User: The target is 16S rRNA aminocarboxypropyltransferase from the TACK group.

Target sequence: MQEPQDEINLYVYMAGECDPRRCTASKLVKFGLVKPIYKVKELPRKCIILNPMAVEVLSAKDREIAIARGIIAIDCSWKTAQDFFSKVRLRGIHRRLPKLIAVNPINFGNPHILSTAEALAASLYILGFTSQAQKIMSIFKWGPHFFEINKNVLEVSH

Starting minibinder: MSPLQRDYQEKLRNIMTIIKHYARRYGDRKFDELYEIAKAMLGKEISERFLEELSKELERIIDEQ

Predicted starting complex, target first:
Amino acid sequence: MQEPQDEINLYVYMAGECDPRRCTASKLVKFGLVKPIYKVKELPRKCIILNPMAVEVLSAKDREIAIARGIIAIDCSWKTAQDFFSKVRLRGIHRRLPKLIAVNPINFGNPHILSTAEALAASLYILGFTSQAQKIMSIFKWGPHFFEINKNVLEVSH
Amino acid sequence: MSPLQRDYQEKLRNIMTIIKHYARRYGDRKFDELYEIAKAMLGKEISERFLEELSKELERIIDEQ
């Protein structure tokens, strides 16, 4: 029996707002790399919740929570994310990411908005799950470049 | 400067960073693709000054290889 790899559960709330042809969350689901959640009521509790409005930045100190409960990303636009978090109170550990450079073609160079795949990959990297971060980004042609371009921020943050 | 202007200037710097990364790895082989993505992200009003700076940086990187 192989030793378990350090992989954590990844959940994505599918708000249904992205174009499926362009949505990184849909591709992650198709490849079995994340678990999609379609109803707010079904979101697991006490997870790390990626929230751009959060006061605290994700850091390596959150690793044990991530192992125990996993990470939730909300797959919606920046404007819709702001509205979502103002109206919906999710129980869990809310964290924002440090400022990172989006490399996906849709948000290319955007300093405030990452694709769902980039947000999850950055989170995994910061938490020390670098193999899993690389695995989920490997299904995107641009994916591996995300880590090199953001290397300084990602390595300082963990 | 307004928040929108600051965000735009930061986006310009980020796009330059990404393109320089690709140029170091692939020379000019990816330039047309990256240029079209940059045009789409920056809209129809990409400044000629930005394009001139981009061209100068790409030439410098290619010459270093």

Reply: Every structure and binding outcome here is a prediction, and none is measured.

User: The binder's Tyr22, in helix 1, rests against the target's His145. Quick sanity check on Y22L: gain, loss, or wash?

Reply: A predicted loss, so the starting design remains the reference. No reliable binding pose emerges. Leucine may be a poor substitute for an aromatic ring against histidine.

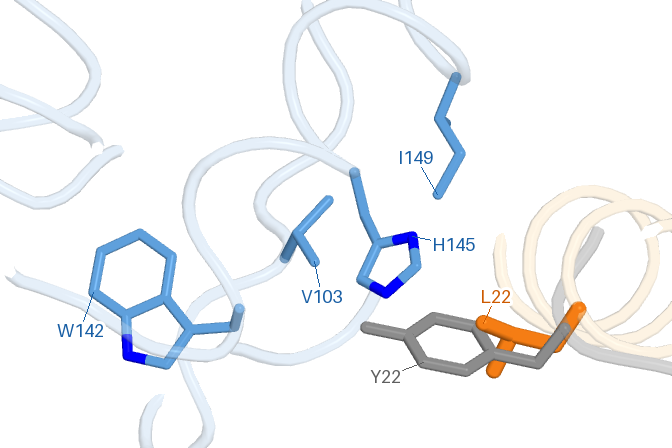
Y22L, with the old side chain in gray, the new in orange, and target Val103, Trp142, His145 and Ile149 in blue. Only one of the repeated predictions is pictured each time, with dashes for its possible hydrogen bonds; a bond that most other predictions lack is treated as absent in the text.

User: Binder Asn14, in helix 1, touches target Ile101 and Gly109 and hydrogen-bonds to the latter's backbone. Binder Met41, in helix 2, meets target Ile106, Asn107 and Phe108. Say we engineer in N14R and M41N. Gain, loss, or no real change?

Reply: A predicted loss, with no convincing pose. Arginine may crowd the target's loop, and asparagine gives up a hydrophobic side chain, but this round cannot separate their effects.

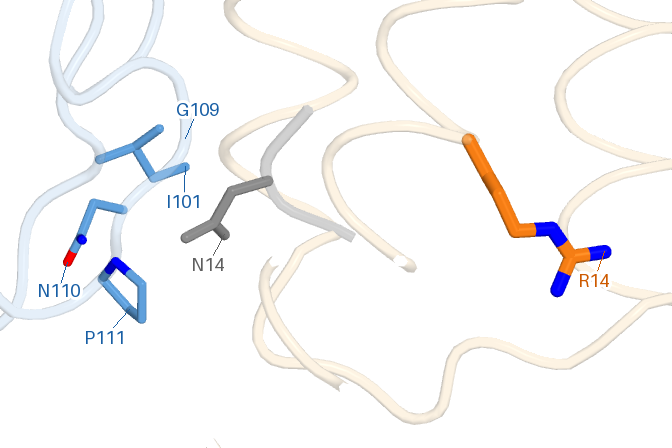
N14R laid onto the earlier pose, with target Ile101, Gly109, Asn110 and Pro111.

User: His21, in binder helix 1, hydrogen-bonds to target His145 and contacts it along with Glu148 and Ile149. If the binder carried H21N, would binding get stronger?

Reply: No, it is predicted to weaken, and the pose becomes uncertain. Asparagine can form hydrogen bonds, but probably cannot span those target residues as the ring does.

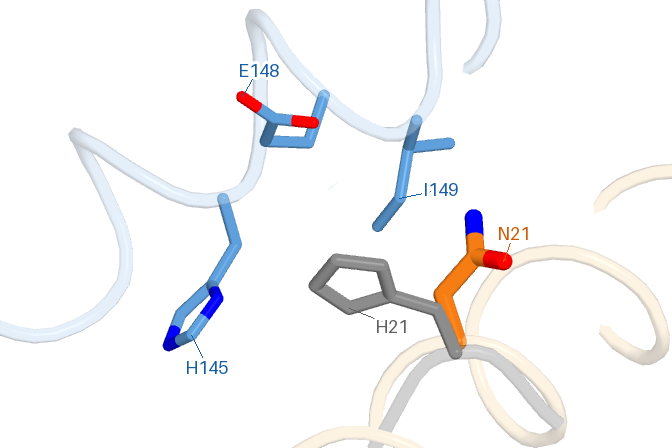
H21N laid onto the earlier pose, with target His145, Glu148 and Ile149.

User: Back to binder Asn14, bonded to the backbone of target Gly109. Any binding benefit from N14V?

Reply: None. It's a predicted liability, leaving no dependable pose. Valine's side chain cannot make that hydrogen bond, and its branching suits helices poorly.

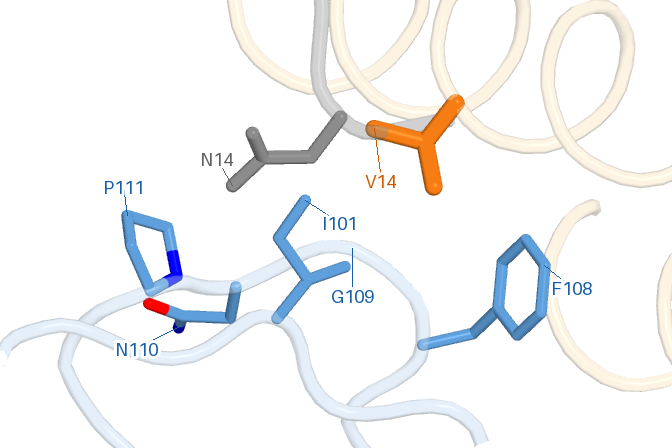
N14V with target Ile101, Phe108, Gly109, Asn110 and Pro111.

User: Lys11, in binder helix 1, only grazes target Gly109, Asn110 and Pro111. Is K11Q an upgrade?

Reply: Yes, a large predicted upgrade, and it becomes the reference. Gln11 hydrogen-bonds to the backbone of target Phe108 and settles against Gly109 and Asn110. Its shorter, neutral side chain seems well matched to this loop's exposed backbone.

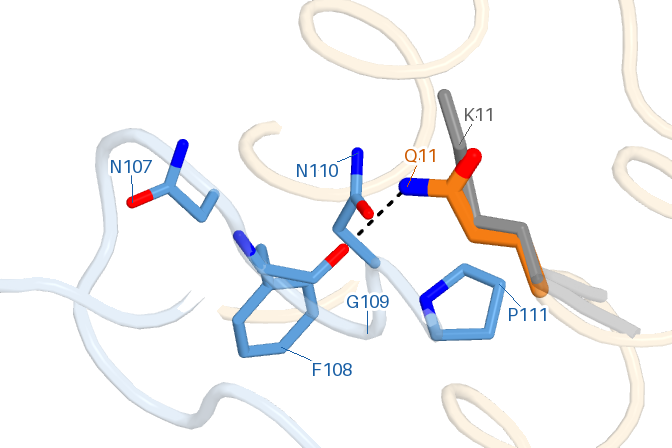
K11Q with target Asn107, Phe108, Gly109, Asn110 and Pro111.

User: Binder Asn14 still touches target Ile101 and bonds to Gly109. Quick check on N14D: gain, loss, or wash?

Reply: A large predicted loss, without a trustworthy pose. Aspartate has nearly the same shape but is charged and lacks the amide's hydrogen-bond donor, which suggests that donating to the target backbone matters.

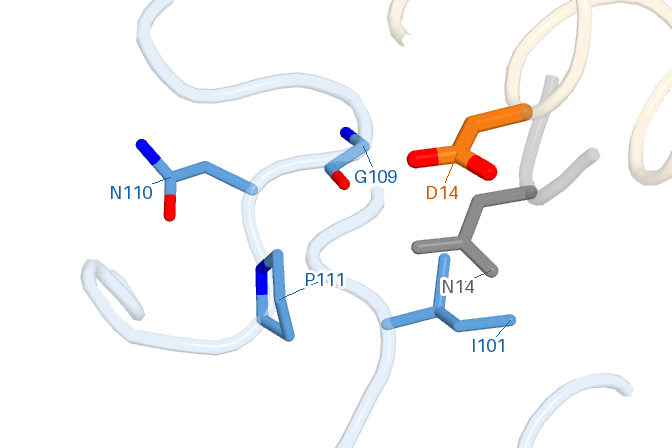
N14D with target Ile101, Gly109, Asn110 and Pro111.

User: Asp28 and Glu45 sit in binder loops, without lasting target contact. Say we introduce D28N and E45F. Gain, loss, or no real change?

Reply: A large predicted gain, and both join K11Q in the reference. Neither new residue engages the target steadily. Elsewhere, binder Tyr26 gains a hydrogen bond to target His145, and binder Lys30 is no longer near the like-charged target Lys141. Binder Glu10 and Thr17 lose packing against target Lys99 and Ile101, respectively. The benefit may be indirect, and neither replacement can be credited alone.

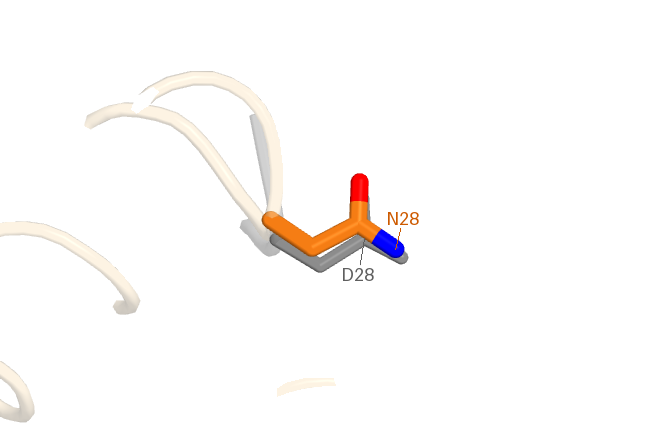
D28N, with no target residue near enough to draw.

User: Ile37, in binder helix 2, leans on target Phe108. If the binder carried I37L, would binding strengthen?

Reply: No, it is expected to weaken. Leu37 still touches target Phe108 and adds Pro105, so the contacts don't explain the decline.

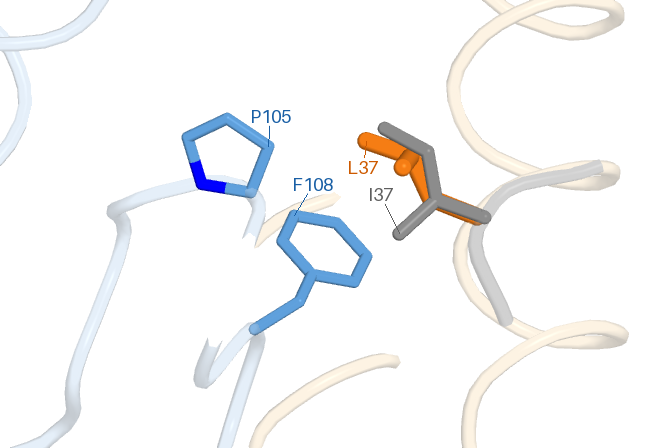
I37L with target Pro105 and Phe108.

User: Thr17, in binder helix 1, just brushes target Ile101 and Ile149. Any benefit from T17L?

Reply: None. It's a major predicted liability. Leu17 does rest against target Ile149. Its bulk might disturb neighbouring packing, but the contacts give no clear cause.

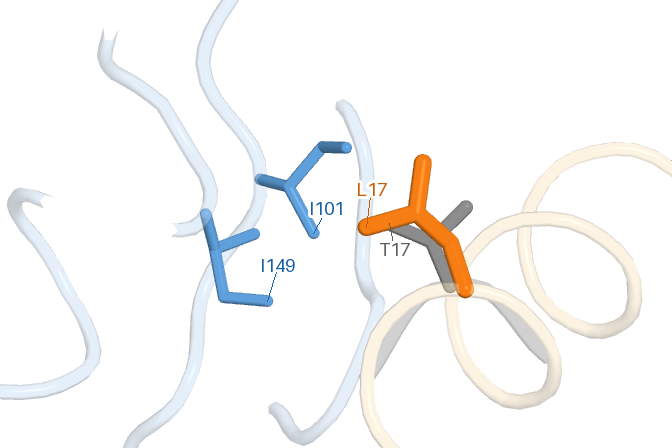
T17L with target Ile101 and Ile149.

User: Binder Met41 now lies against target Asn107 and Phe108. Is M41I an upgrade?

Reply: No, a steep predicted downgrade, with no reliable placement on the target. Shorter, branched isoleucine may lack the reach and flexibility methionine uses here.

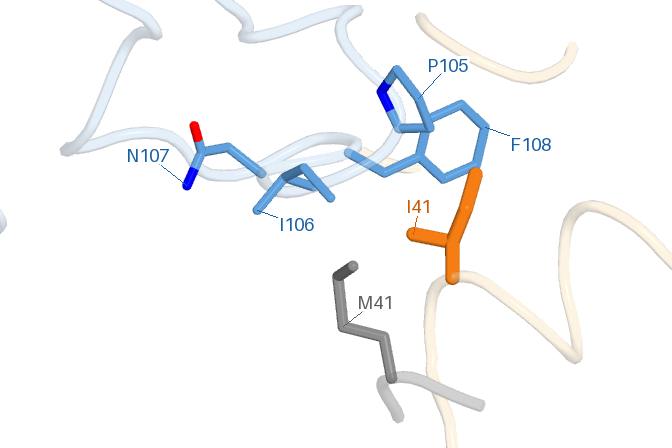
M41I laid onto the earlier pose, with target Pro105, Ile106, Asn107 and Phe108.

User: Binder Asn14 again, beside target Ile101 and bonded to Gly109. N14Y: gain, loss, or wash?

Reply: A large predicted loss, and the pose is unresolved. Tyrosine is probably too big. Every replacement tried here is consistent with a need for a small amide against the target backbone.

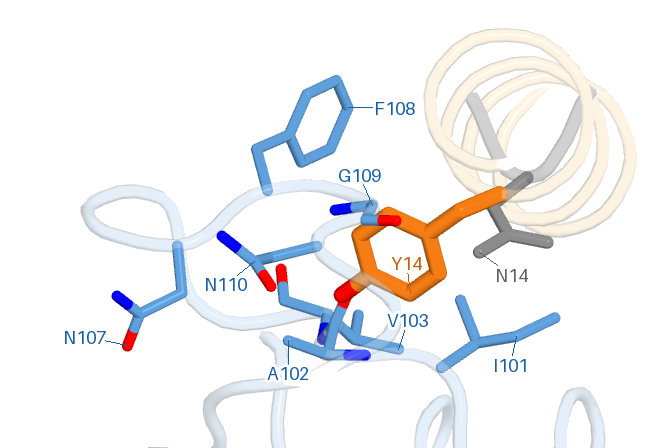
N14Y laid onto the earlier pose, with target Ile101, Ala102, Val103, Asn107, Phe108, Gly109 and Asn110.

User: In binder helix 1, Arg25 forms a salt bridge with target Glu148, while Tyr26 touches and hydrogen-bonds to target His145. Say we engineer in R25P and Y26L. Gain, loss, or no real change?

Reply: A predicted loss. Neither new residue keeps steady target contact. Binder Leu34 and Ile37 leave target Phe108, while binder Ser55 and Leu58, in helix 3, meet it and Glu59 reaches target Pro105. The lost polar bonds or proline's helix-breaking tendency could be responsible, but the replacements aren't tested separately.

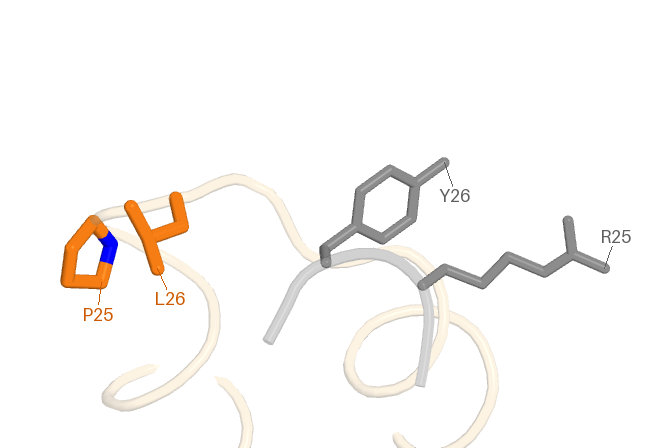
R25P and Y26L, with the old binder laid onto the new pose and no target residue near enough to draw.

User: In the reference, binder Ile37 still contacts target Phe108. If the binder carried I37K, would binding get stronger?

Reply: Yes, it is predicted to strengthen, and I37K joins the reference. Lys37 has no lasting target contact. Binder Ser55 and Leu58 now meet target Phe108 as Leu34 leaves it. Binder Thr17 regains target Ile101, and binder Tyr26 lets go of target His145.

A charge on helix 2 may favor presenting helix 3 to the target. A similar shift accompanies the previous round's loss, though, so it is no guarantee of improvement.

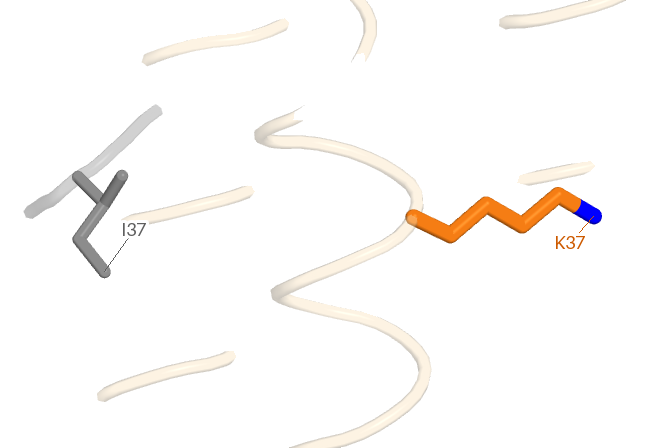
I37K, with the old binder laid onto the new pose and no target residue near enough to draw.

User: Binder Tyr22 still rests on target His145. Any benefit from Y22E?

Reply: None. It's a severe predicted liability, with no credible pose. As with leucine, the ring is gone, and a negative charge may be an added burden.

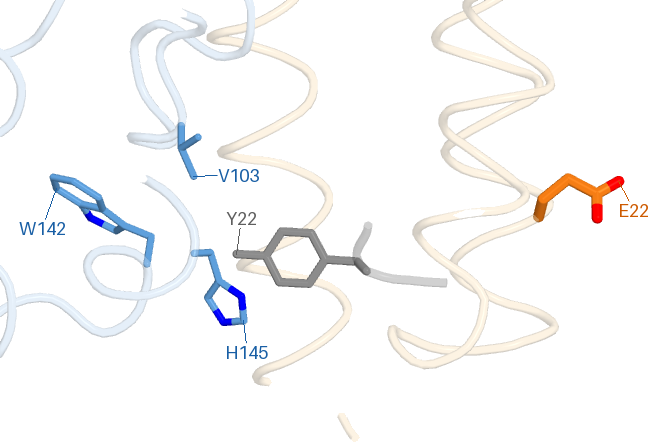
Y22E laid onto the earlier pose, with target Val103, Trp142 and His145.

User: At that same contact with target His145, is the binder replacement Y22F an upgrade?

Reply: No, a predicted downgrade. Phe22 keeps the contact, and the backbone of binder Asp63 gains a hydrogen bond to target Lys141. However, binder Asp7, Gln11 and Thr17 lose packing against target His112, Pro111 and Ile101, respectively. The ring seems to preserve a pose, while tyrosine's hydroxyl may help seat helix 1.

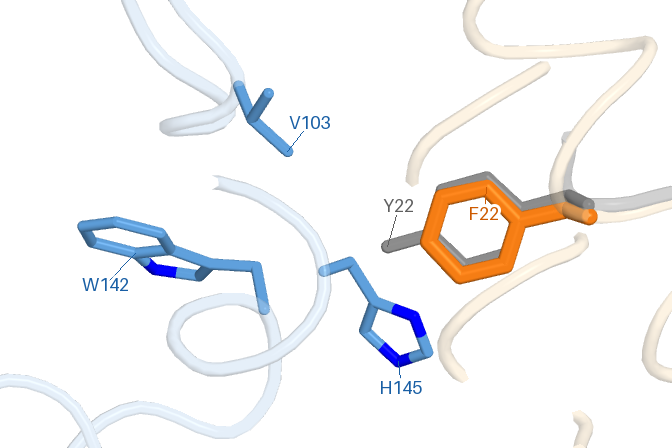
Y22F with target Val103, Trp142 and His145.

User: Binder Gln11 bonds to the backbone of target Phe108 and touches Gly109, Asn110 and Pro111. Quick check on Q11H: gain, loss, or wash?

Reply: A large predicted loss. His11 keeps those contacts and even adds a hydrogen bond to the backbone of target Asn110. But binder Ser55 and Leu58 give way to Lys37 and Met41 at target Phe108, and binder Glu59 leaves target Pro105. The rigid ring may tilt the binder unfavorably, although its own contacts don't explain the result.

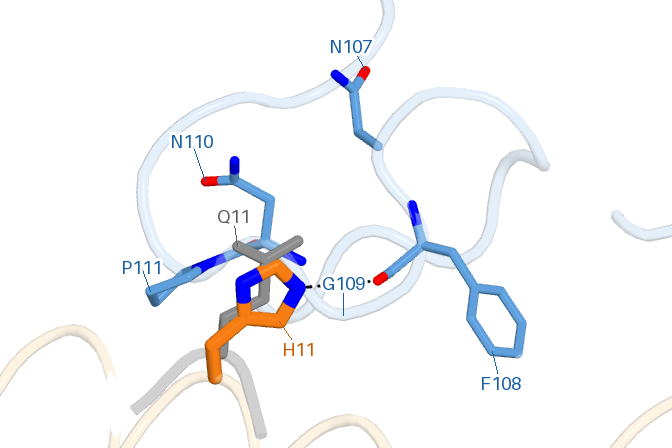
Q11H with target Asn107, Phe108, Gly109, Asn110 and Pro111.

User: Ile18, in binder helix 1, nestles among target Ile101, Phe108 and Ile149. Say we introduce I18W. Gain, loss, or no real change?

Reply: A large predicted loss, with no settled pose. Tryptophan probably overfills the hydrophobic space that isoleucine occupies.

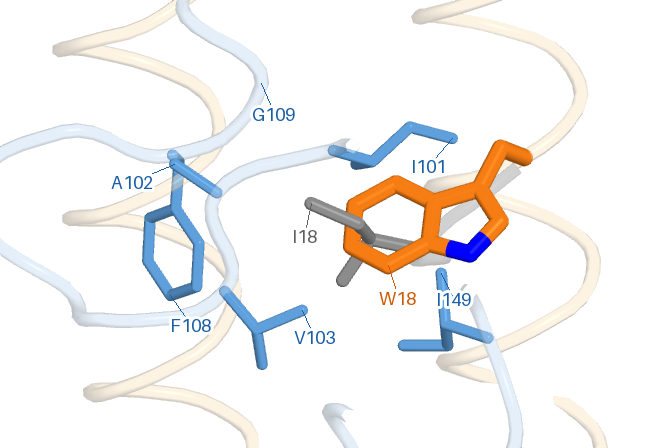
I18W laid onto the earlier pose, with target Ile101, Ala102, Val103, Phe108, Gly109 and Ile149.

User: Which design comes out best overall?

Reply: The one carrying K11Q, D28N, I37K and E45F, which is predicted to be far better than the start and has a confidently modelled interface.

Its sequence: MSPLQRDYQEQLRNIMTIIKHYARRYGNRKFDELYEKAKAMLGKFISERFLEELSKELERIIDEQ

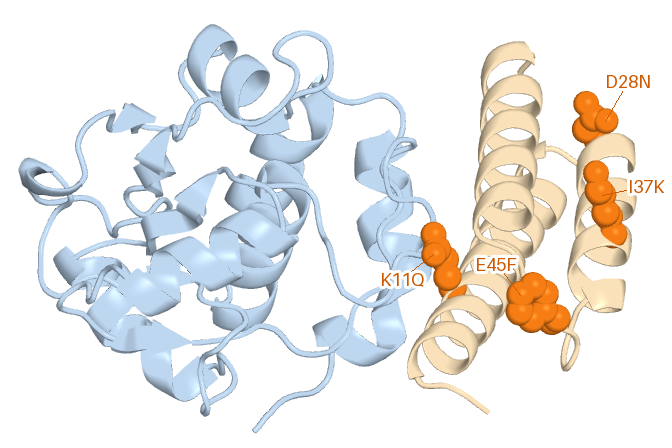
The final complex, with the target pale blue, the binder pale orange, and side chains that differ from the start as orange spheres.

User: What does this target want from a binder?

Reply: The predictions favor an interface carried by helix 1. Neutral amides at binder Gln11 and Asn14 bond to the backbone of target Phe108 and Gly109. Binder Ile15 and Ile18 supply medium-sized hydrophobic groups against target Phe108, with Ile18 also reaching target Ile101 and Ile149. The rings of binder His21 and Tyr22 meet target His145.

At the edges, binder Glu10 and Arg25 pair with the opposite charges of target Lys99 and Glu148, and binder Asp7 bonds to target His112, though none is tested alone. In helix 3, binder Ser55, Leu58, Glu59 and Ile62 also surround target Phe108. Outside the final interface, the predictions favor binder Lys37, and Asn28 together with Phe45.

They disfavor replacing the amides at binder positions 11 and 14, adding bulk at 17 or 18, removing the rings at 21 and 22 or the hydroxyl at 22, putting isoleucine at 41, and combining Pro25 with Leu26. An extra local contact is not enough to improve predicted binding, so each replacement needs judging by how the whole binder sits.